Side-chain swaps in a nanobody against the toxin RelE

This site on RelE, an addiction module toxin from Enterobacterales, mixes exposed hydrophobic side chains with charges of both signs and open stretches of backbone. A binder has to cover the greasy surface while finding partners for the polar groups it takes out of water. All structures and outcomes here are computed predictions about the interface, not measurements.

RelE sequence: MGKSKRARLPFRSDYTKTFVKAWERYNKAGRRDMHETAAIMSMVLSGNPLPAHYNDHALTGNMQGFRELHIGGDYLLVYRLDDEKHLVVFTDLGTHAELFE

Starting nanobody: QVQLVESGGGLVQAGGSLRLSCAASGSTSSITAMGWYRQAPGKQRELVAAIFEDGYTAYADSVKGRFTISRGNAKNTVYLQMNSLSVEDTAVYYCAAARGRLSFLLSPGSKRVYWGQGTQVTVSS

Folding the sequences together gives this model.
Amino acid sequence: MGKSKRARLPFRSDYTKTFVKAWERYNKAGRRDMHETAAIMSMVLSGNPLPAHYNDHALTGNMQGFRELHIGGDYLLVYRLDDEKHLVVFTDLGTHAELFE
Amino acid sequence: QVQLVESGGGLVQAGGSLRLSCAASGSTSSITAMGWYRQAPGKQRELVAAIFEDGYTAYADSVKGRFTISRGNAKNTVYLQMNSLSVEDTAVYYCAAARGRLSFLLSPGSKRVYWGQGTQVTVSS
């Protein structure tokens, strides 16, 4: 793809320690499709709207930056979005119970 | 067990400033996030500011640009510098600390969040 057709670069990425530990746990357990998870993360980094069925939304209505989406069922991806720094930080990964209860 | 002790509250005129402190003691090595909630009379407790183990800070829209959360050198103490205070900031301010996953701080009903006893901030017009 030529440089002249690329209007903007994808977001830069970073990862919290919590996210990395969760990723390693799920990857070792083998119960989740980590390729699917990585593909969704790539969609987040693109900056394009996500398909509606992922239900991507702000995690807290009165606090900036944190978002969550549903990979499938109760399996969630939590991330921070900083438009000014053009940065996504993948923050956590897990079921609703693991993340919030 | 984690114990949280707030200090620095009081009465201040509108436009003034206050600095709150929160000291954590006990089993603090597993704390992944600390922050400040506030509760005004007749309102629900709301997250105001948070600082996470990676140093990221987040603020409620209502206080962004006026409040600053920071961590002390000892890492068991957080501060909330509150500038340009208005009557709408009057509330009891609670220190909160999350153990384990940093996302617990964003869920105040979680049993993995420890709370201080609260410190009153009153802003007079």
């Amino acid at each position: 793809m030529g440089k002249s057709k690329r209007a903007r670069l994808p977001f830069r990425s970073d990862y919290t320690k919590t996210f990395v530990k969760a990723w390693e746990r799920y990857n070792k357990a083998g119960r989740r499709d980590m390729h699917e998870t990585a593909a969704i993360m790539s969609m987040v980094l693109s900056g394009n709207p996500l398909p509606a069925h992922y239900n991507d939304h702000a995690l807290t209505g009165n606090m900036q930056g944190f978002r969550e989406l549903h990979i499938g069922g109760d399996y969630l991806l939590v991330y921070r979005l900083d438009d000014e720094k053009h940065l996504v930080v993948f923050t956590d990964l897990g079921t609703h119970a693991e993340l919030f209860e | 067990q984690v114990q949280l002790v707030e200090s620095g509250g009081g009465l201040v005129q509108a436009g003034g400033s206050l600095r709150l402190s929160c000291a954590a003691s006990g089993s603090t090595s597993s704390i992944t996030a600390m922050g400040w909630y506030r509760q005004a009379p007749g309102k629900q407790r709301e997250l105001v500011a948070a600082i996470f183990e990676d140093g990221y800070t987040a603020y409620a829209d209502s206080v962004k640009g006026r409040f600053t959360i920071s961590r002390g050198n000892a890492k068991n103490t957080v501060y909330l510098q509150m500038n340009s205070l208005s009557v709408e900031d009057t509330a009891v301010y609670y220190c909160a600390a999350a153990r384990g996953r940093l996302s617990f701080l964003l869920s105040p009903g979680s049993k993995r969040v420890y709370w201080g006893q609260g410190t009153q901030v009153t802003v007079s017009s």

Numbering is sequential along each chain and follows no antibody scheme. Each candidate is built from the parent, the best design so far, and compared with it. Swaps are always in the nanobody.

The first candidate is Y56D/A58I, in CDR2, where Tyr56 lies against RelE Phe66 and Arg80, and Ala58 against RelE Met63. Predicted affinity is lower, and the complex cannot be modelled reliably. Losing the ring or crowding position 58 could each be responsible.

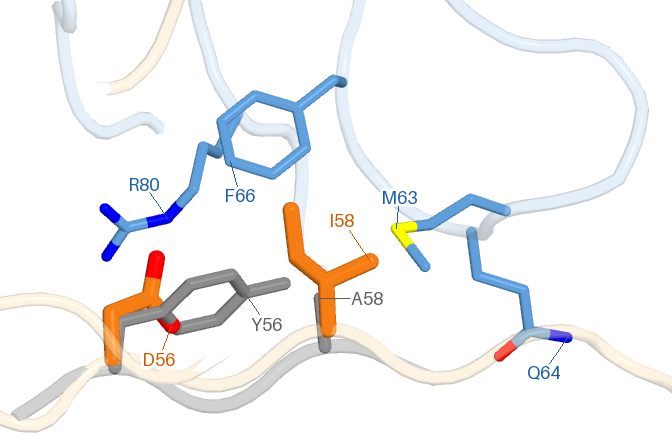
Y56D/A58I overlaid on the parent's pose near RelE Met63, Phe66 and Arg80, with old side chains gray, new ones orange and target residues blue. The close-ups each come from a single predicted structure, whose polar contacts are dashed; some don't hold up in repeat predictions, and the text doesn't count them.

D54G/S103G removes Asp54's salt bridge to RelE Arg80 and the side chain of CDR3 Ser103, which touches RelE Phe100 and hydrogen-bonds to Asp92 and the Leu99 backbone. The pair lowers predicted affinity and leaves the pose uncertain. Lost polar contacts and looser loops are both plausible causes.

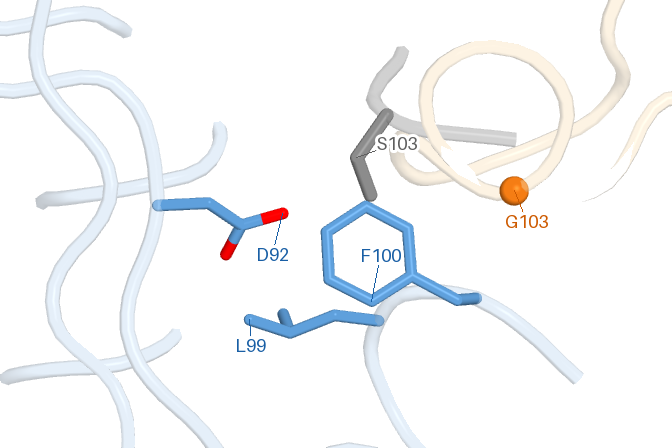
S103G overlaid on the parent's pose beside RelE Asp92, Leu99 and Phe100.

F104K replaces a CDR3 ring resting on RelE Leu99 and Phe100. Predicted affinity is about the same, so the parent stays. Lysine keeps those contacts and hydrogen-bonds to the backbone of RelE Ala97, Glu98 and Glu101, gains perhaps offset by the cost of desolvating its charge and by contacts lost elsewhere.

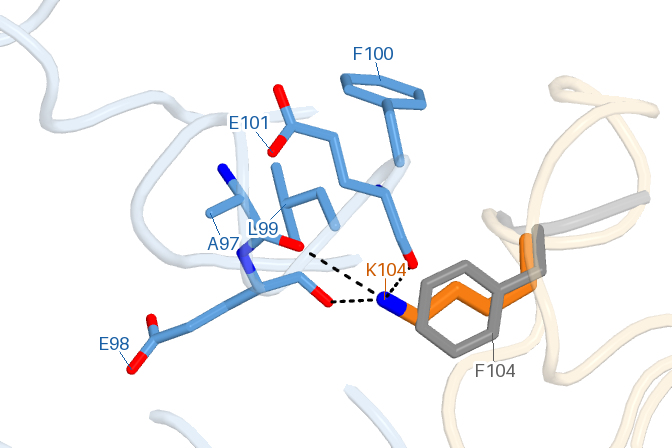
F104K with RelE Ala97 through Glu101.

D54H/R101Y changes Asp54, the partner of RelE Arg80, and CDR3 Arg101. That arginine forms a salt bridge with RelE Asp92, hydrogen-bonds to the Leu93 backbone and touches Leu99, though it sits near the like charge of RelE Arg25. Predicted affinity is far lower, with no dependable pose. Removing both charge pairs probably costs more than any relief from repulsion.

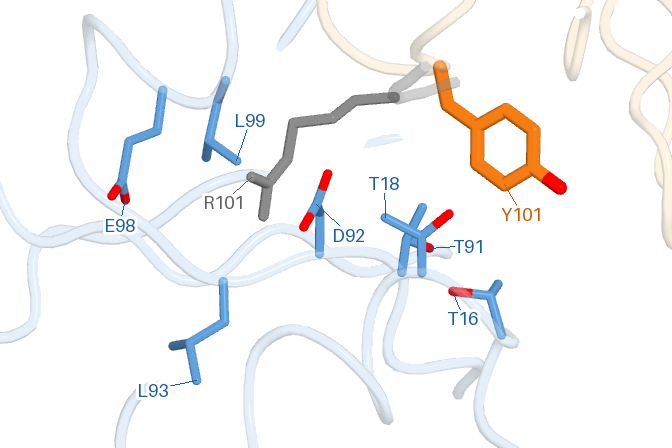
R101Y overlaid on the parent's pose near RelE Asp92, Leu93 and Leu99.

Y56K/R101Y combines the same arginine swap with a lysine in place of the ring on RelE Phe66 and Arg80. Again predicted affinity falls steeply, and the binder's placement is unresolved. The shared R101Y is suspect but never tested alone, and Lys56 may also repel RelE Arg80.

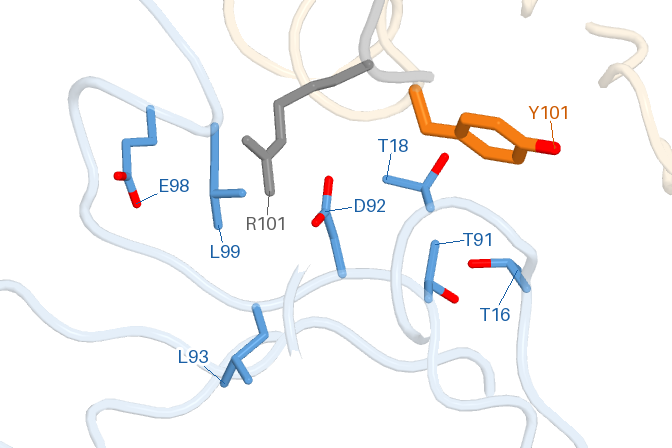
R101Y on the parent's pose, with RelE Thr91, Asp92 and Glu98.

S110Y enlarges a CDR3 serine that only grazes RelE Phe100 and Glu101. Predicted affinity hardly moves, and the swap is not kept. The tyrosine finds no lasting partner and the pose shifts, apparently trading framework contacts with RelE Asn62 and Gln64 for CDR3 contacts with Met63, Val78 and Phe100.

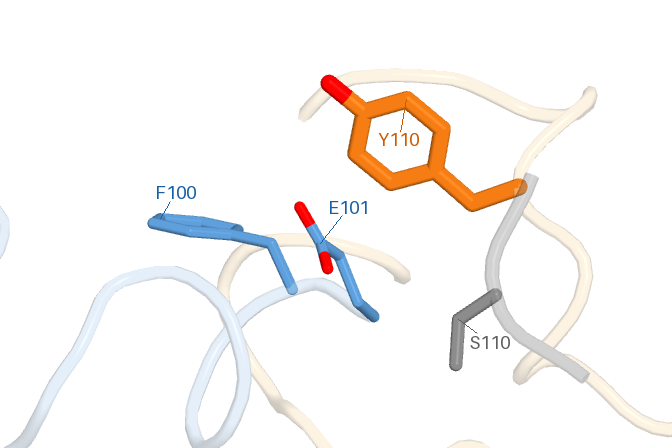
S110Y near RelE Phe100 and Glu101.

Y56H puts a smaller ring where tyrosine meets RelE Phe66 and Arg80. This leaves predicted affinity level and the parent in place. Histidine instead hydrogen-bonds to RelE Asp14 and touches Val89, while binder Asp54 loses its salt bridge. The new contacts seem to balance the lost ones.

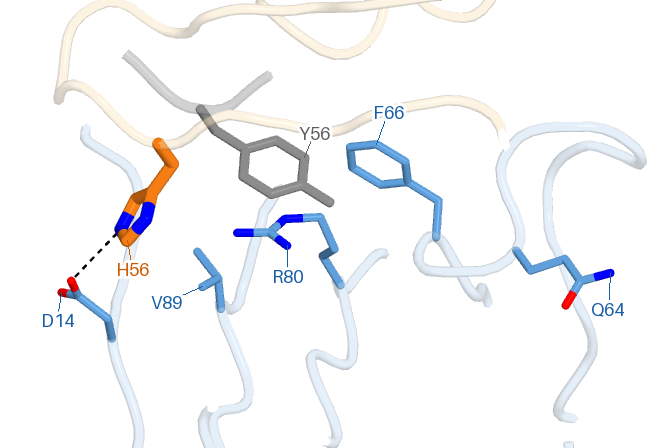
Y56H among RelE Asp14, Phe66, Arg80 and Val89.

Y56D/S110Y replaces that same tyrosine along with the serine at the edge of RelE Phe100. Predicted affinity is much lower, and no trustworthy pose emerges. Since S110Y alone is neutral, Asp56 is the likelier cause: a short carboxylate covers RelE Phe66 poorly.

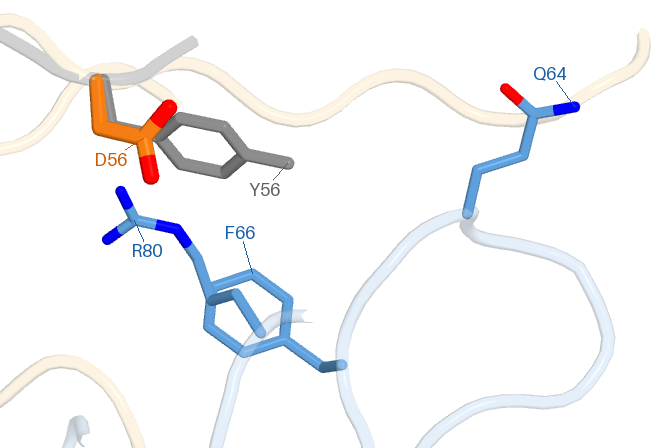
Y56D overlaid on the parent's pose by RelE Gln64, Phe66 and Arg80.

A58K/F104L changes the alanine against RelE Met63 and the ring against Leu99 and Phe100. Predicted affinity is far higher, and this candidate becomes the parent. Lys58 hydrogen-bonds to the backbone of RelE Asn62 and Gln64, and Leu104 stays on Phe100. Binder Glu53 also gains a hold on RelE Lys17, while framework hydrogen bonds to Asn62 disappear. Lysine's reach and amine plausibly suit the loop's carbonyls, but neither swap is isolated.

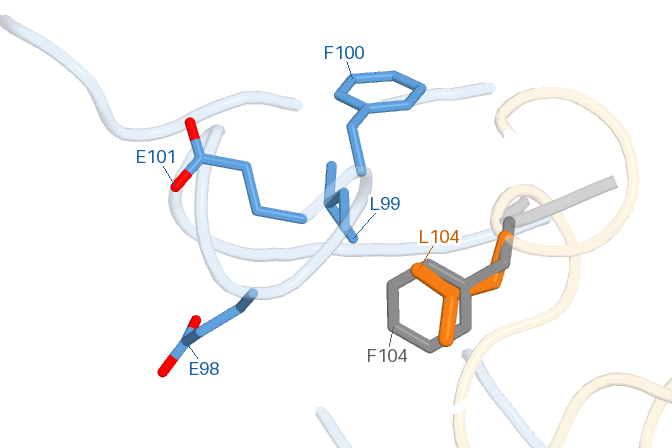
F104L beside RelE Glu98 through Glu101.

S107N lengthens a CDR3 serine that, in this parent, just brushes RelE Phe100. Predicted affinity drops. Asn107 hydrogen-bonds to that residue's backbone, but neighbouring contacts rearrange, with binder Leu102 leaving RelE Thr16 and Thr18 for Met63. The rearrangement may outweigh the added bond.

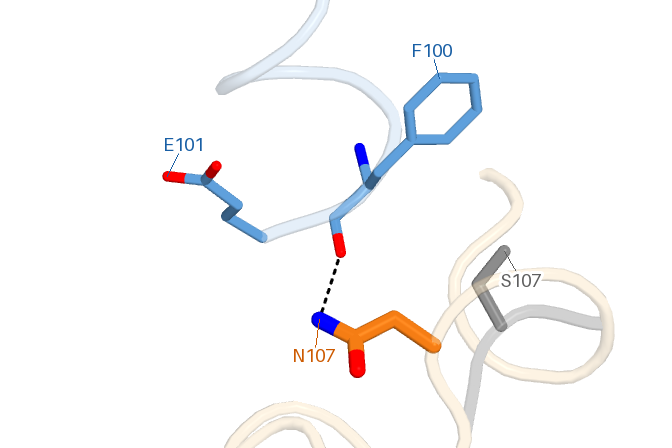
S107N with RelE Phe100 and Glu101.

S110F replaces a serine that now hydrogen-bonds to the backbone of RelE Glu101. The result is lower predicted affinity. Phenylalanine makes no persistent contact, and binder Arg112 loses its bonds to the backbone of RelE Ala97 and Glu98. A ring here probably costs more than in S110Y because this parent has a hydrogen bond at that position to lose.

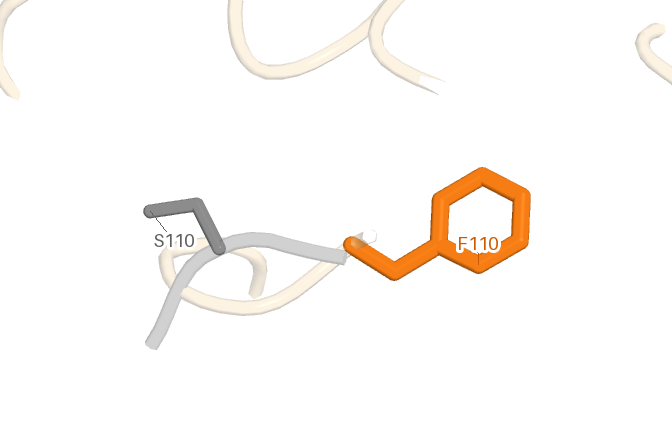
S110F, with the parent overlaid on the new pose and no RelE residue close enough to draw.

R99V/L102P alters CDR3 at Arg99, which has no stable contact with the target, and Leu102, which touches RelE Thr16, Thr18 and Thr91. Predicted affinity rises, and both swaps are carried forward. Val99 stays clear of RelE, Pro102 keeps only Thr18, and binder Glu53 lets go of Lys17. The contacts do not explain the gain, though proline might stiffen the loop in a useful shape.

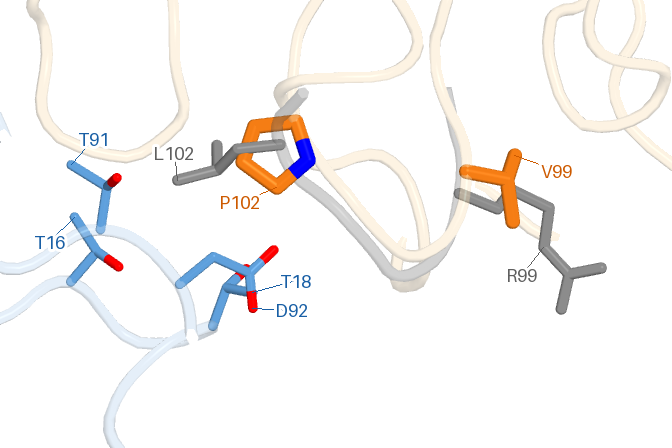
R99V/L102P with RelE Thr16, Thr18, Thr91 and Asp92.

S103L replaces a serine that touches RelE Met63 and Phe100 and hydrogen-bonds to the Leu99 backbone. Predicted affinity is higher, making this the parent. Leucine settles among RelE Phe66, Val78 and Phe100, and filling that hydrophobic pocket appears to be worth more than the hydrogen bond.

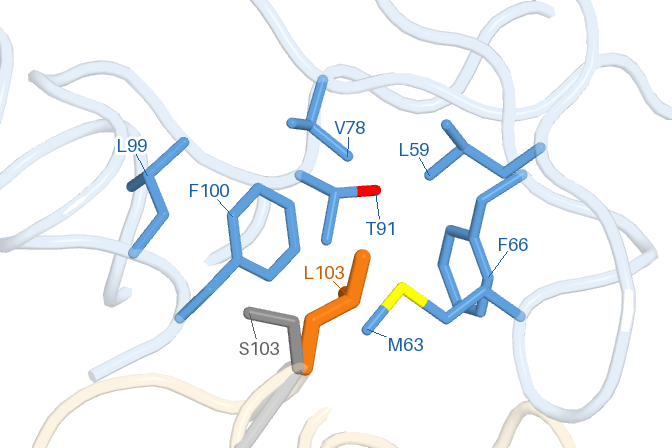
S103L among RelE Met63, Phe66, Val78 and Phe100.

Y56F/P108L takes the hydroxyl off the ring on RelE Phe66 and Arg80 and replaces a CDR3 proline in glancing contact with RelE Asn62. With predicted affinity essentially unchanged, neither is kept. Phe56 retains the tyrosine's contacts and Leu108 has no regular partner, suggesting that the hydroxyl is dispensable.

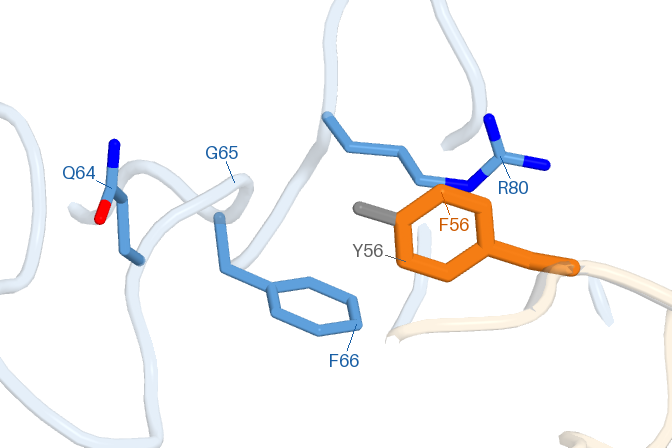
Y56F beside RelE Phe66 and Arg80.

L103Y puts a ring where leucine meets RelE Phe66, Val78 and Phe100. Predicted affinity is far lower. Tyrosine keeps those neighbours and adds RelE Met63, Thr91 and Asp92, but binder Glu53 loses contact with Thr16, and binder Arg112 with Glu98. The ring may overfill the pocket or bury its hydroxyl unfavorably, even as it touches more of the target.

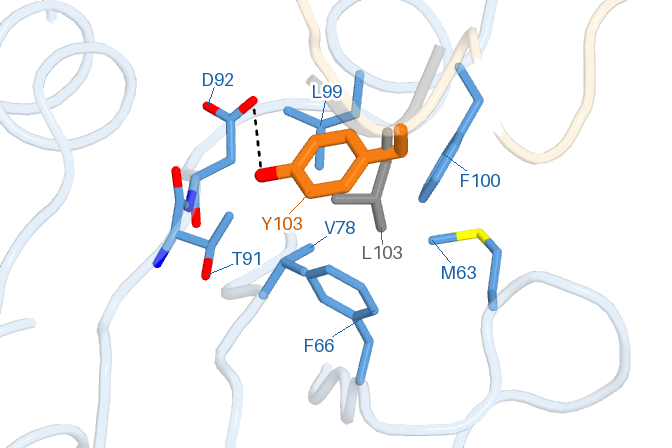
L103Y among RelE Phe66, Val78, Asp92 and Phe100.

P102A replaces the proline against RelE Thr18. Predicted affinity holds steady, and the parent is retained. Alanine touches RelE Thr18, Thr91 and Asp92, and its backbone hydrogen-bonds to Asp92, which could compensate for any rigidity lost with proline.

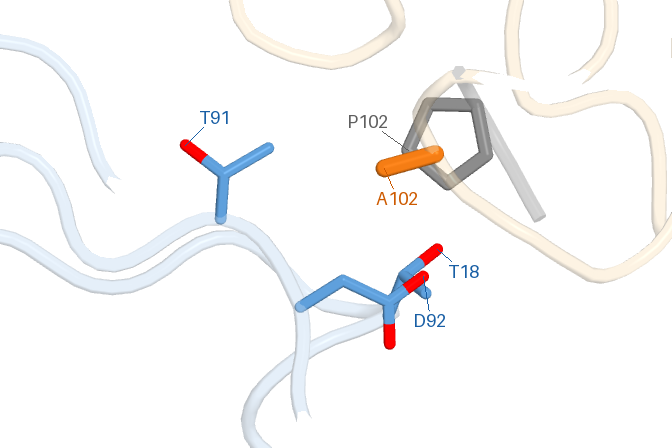
P102A with RelE Thr18, Thr91 and Asp92.

E53S/D54G removes neighbouring CDR2 acids that both touch RelE Thr16. Glu53 also hydrogen-bonds to RelE Thr18, and Asp54 pairs with RelE Arg80. Predicted affinity goes down. Neither replacement keeps a consistent contact, probably for lack of reach and charge, and their separate shares are unknown.

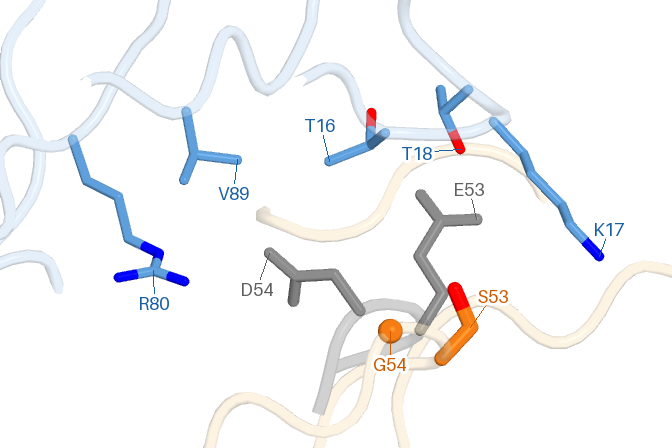
E53S/D54G near RelE Thr16, Thr18 and Arg80.

The best design overall is A58K/R99V/L102P/S103L/F104L, with a confidently modelled interface and far higher predicted affinity than the start.

Final nanobody: QVQLVESGGGLVQAGGSLRLSCAASGSTSSITAMGWYRQAPGKQRELVAAIFEDGYTKYADSVKGRFTISRGNAKNTVYLQMNSLSVEDTAVYYCAAAVGRPLLLLSPGSKRVYWGQGTQVTVSS

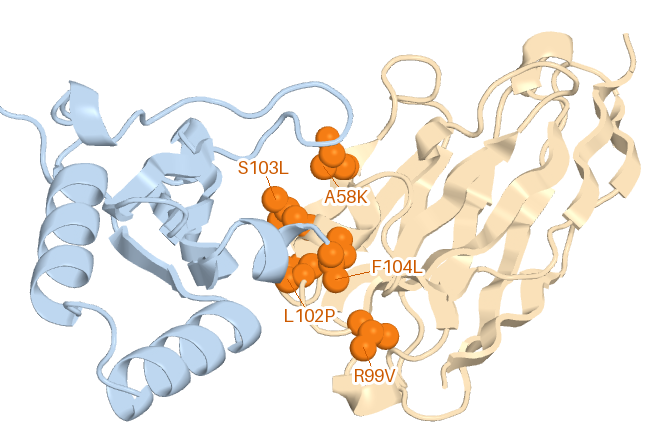
The final complex, with RelE pale blue, the nanobody pale orange and side chains that differ from the start as orange spheres.

The predictions favor a binder that covers RelE's hydrophobic surface with moderately sized aliphatic side chains. The clearest case is binder Leu103 among RelE Phe66, Val78 and Phe100, flanked by Leu104 on RelE Leu99 and Phe100 and by Leu106 on RelE Met63 and Phe66. At binder position 56 they favor a ring, with tyrosine, histidine and phenylalanine all tolerated.

Around that core, the favored design pairs binder Arg101 with RelE Asp92, Asp54 with Arg80, and Glu53 with Thr18, while binder Lys58, Ser107 and Arg112 hydrogen-bond to target backbone. Support for positions 53, 54, 58 and 101 comes from combined swaps, so their individual weights remain uncertain. Proline and alanine serve about equally at 102. The predictions disfavor tyrosine at 103, asparagine at 107, a ring at 110 once its serine is engaged, and combinations that put aspartate or lysine at 56 or strip away the salt-bridging side chains.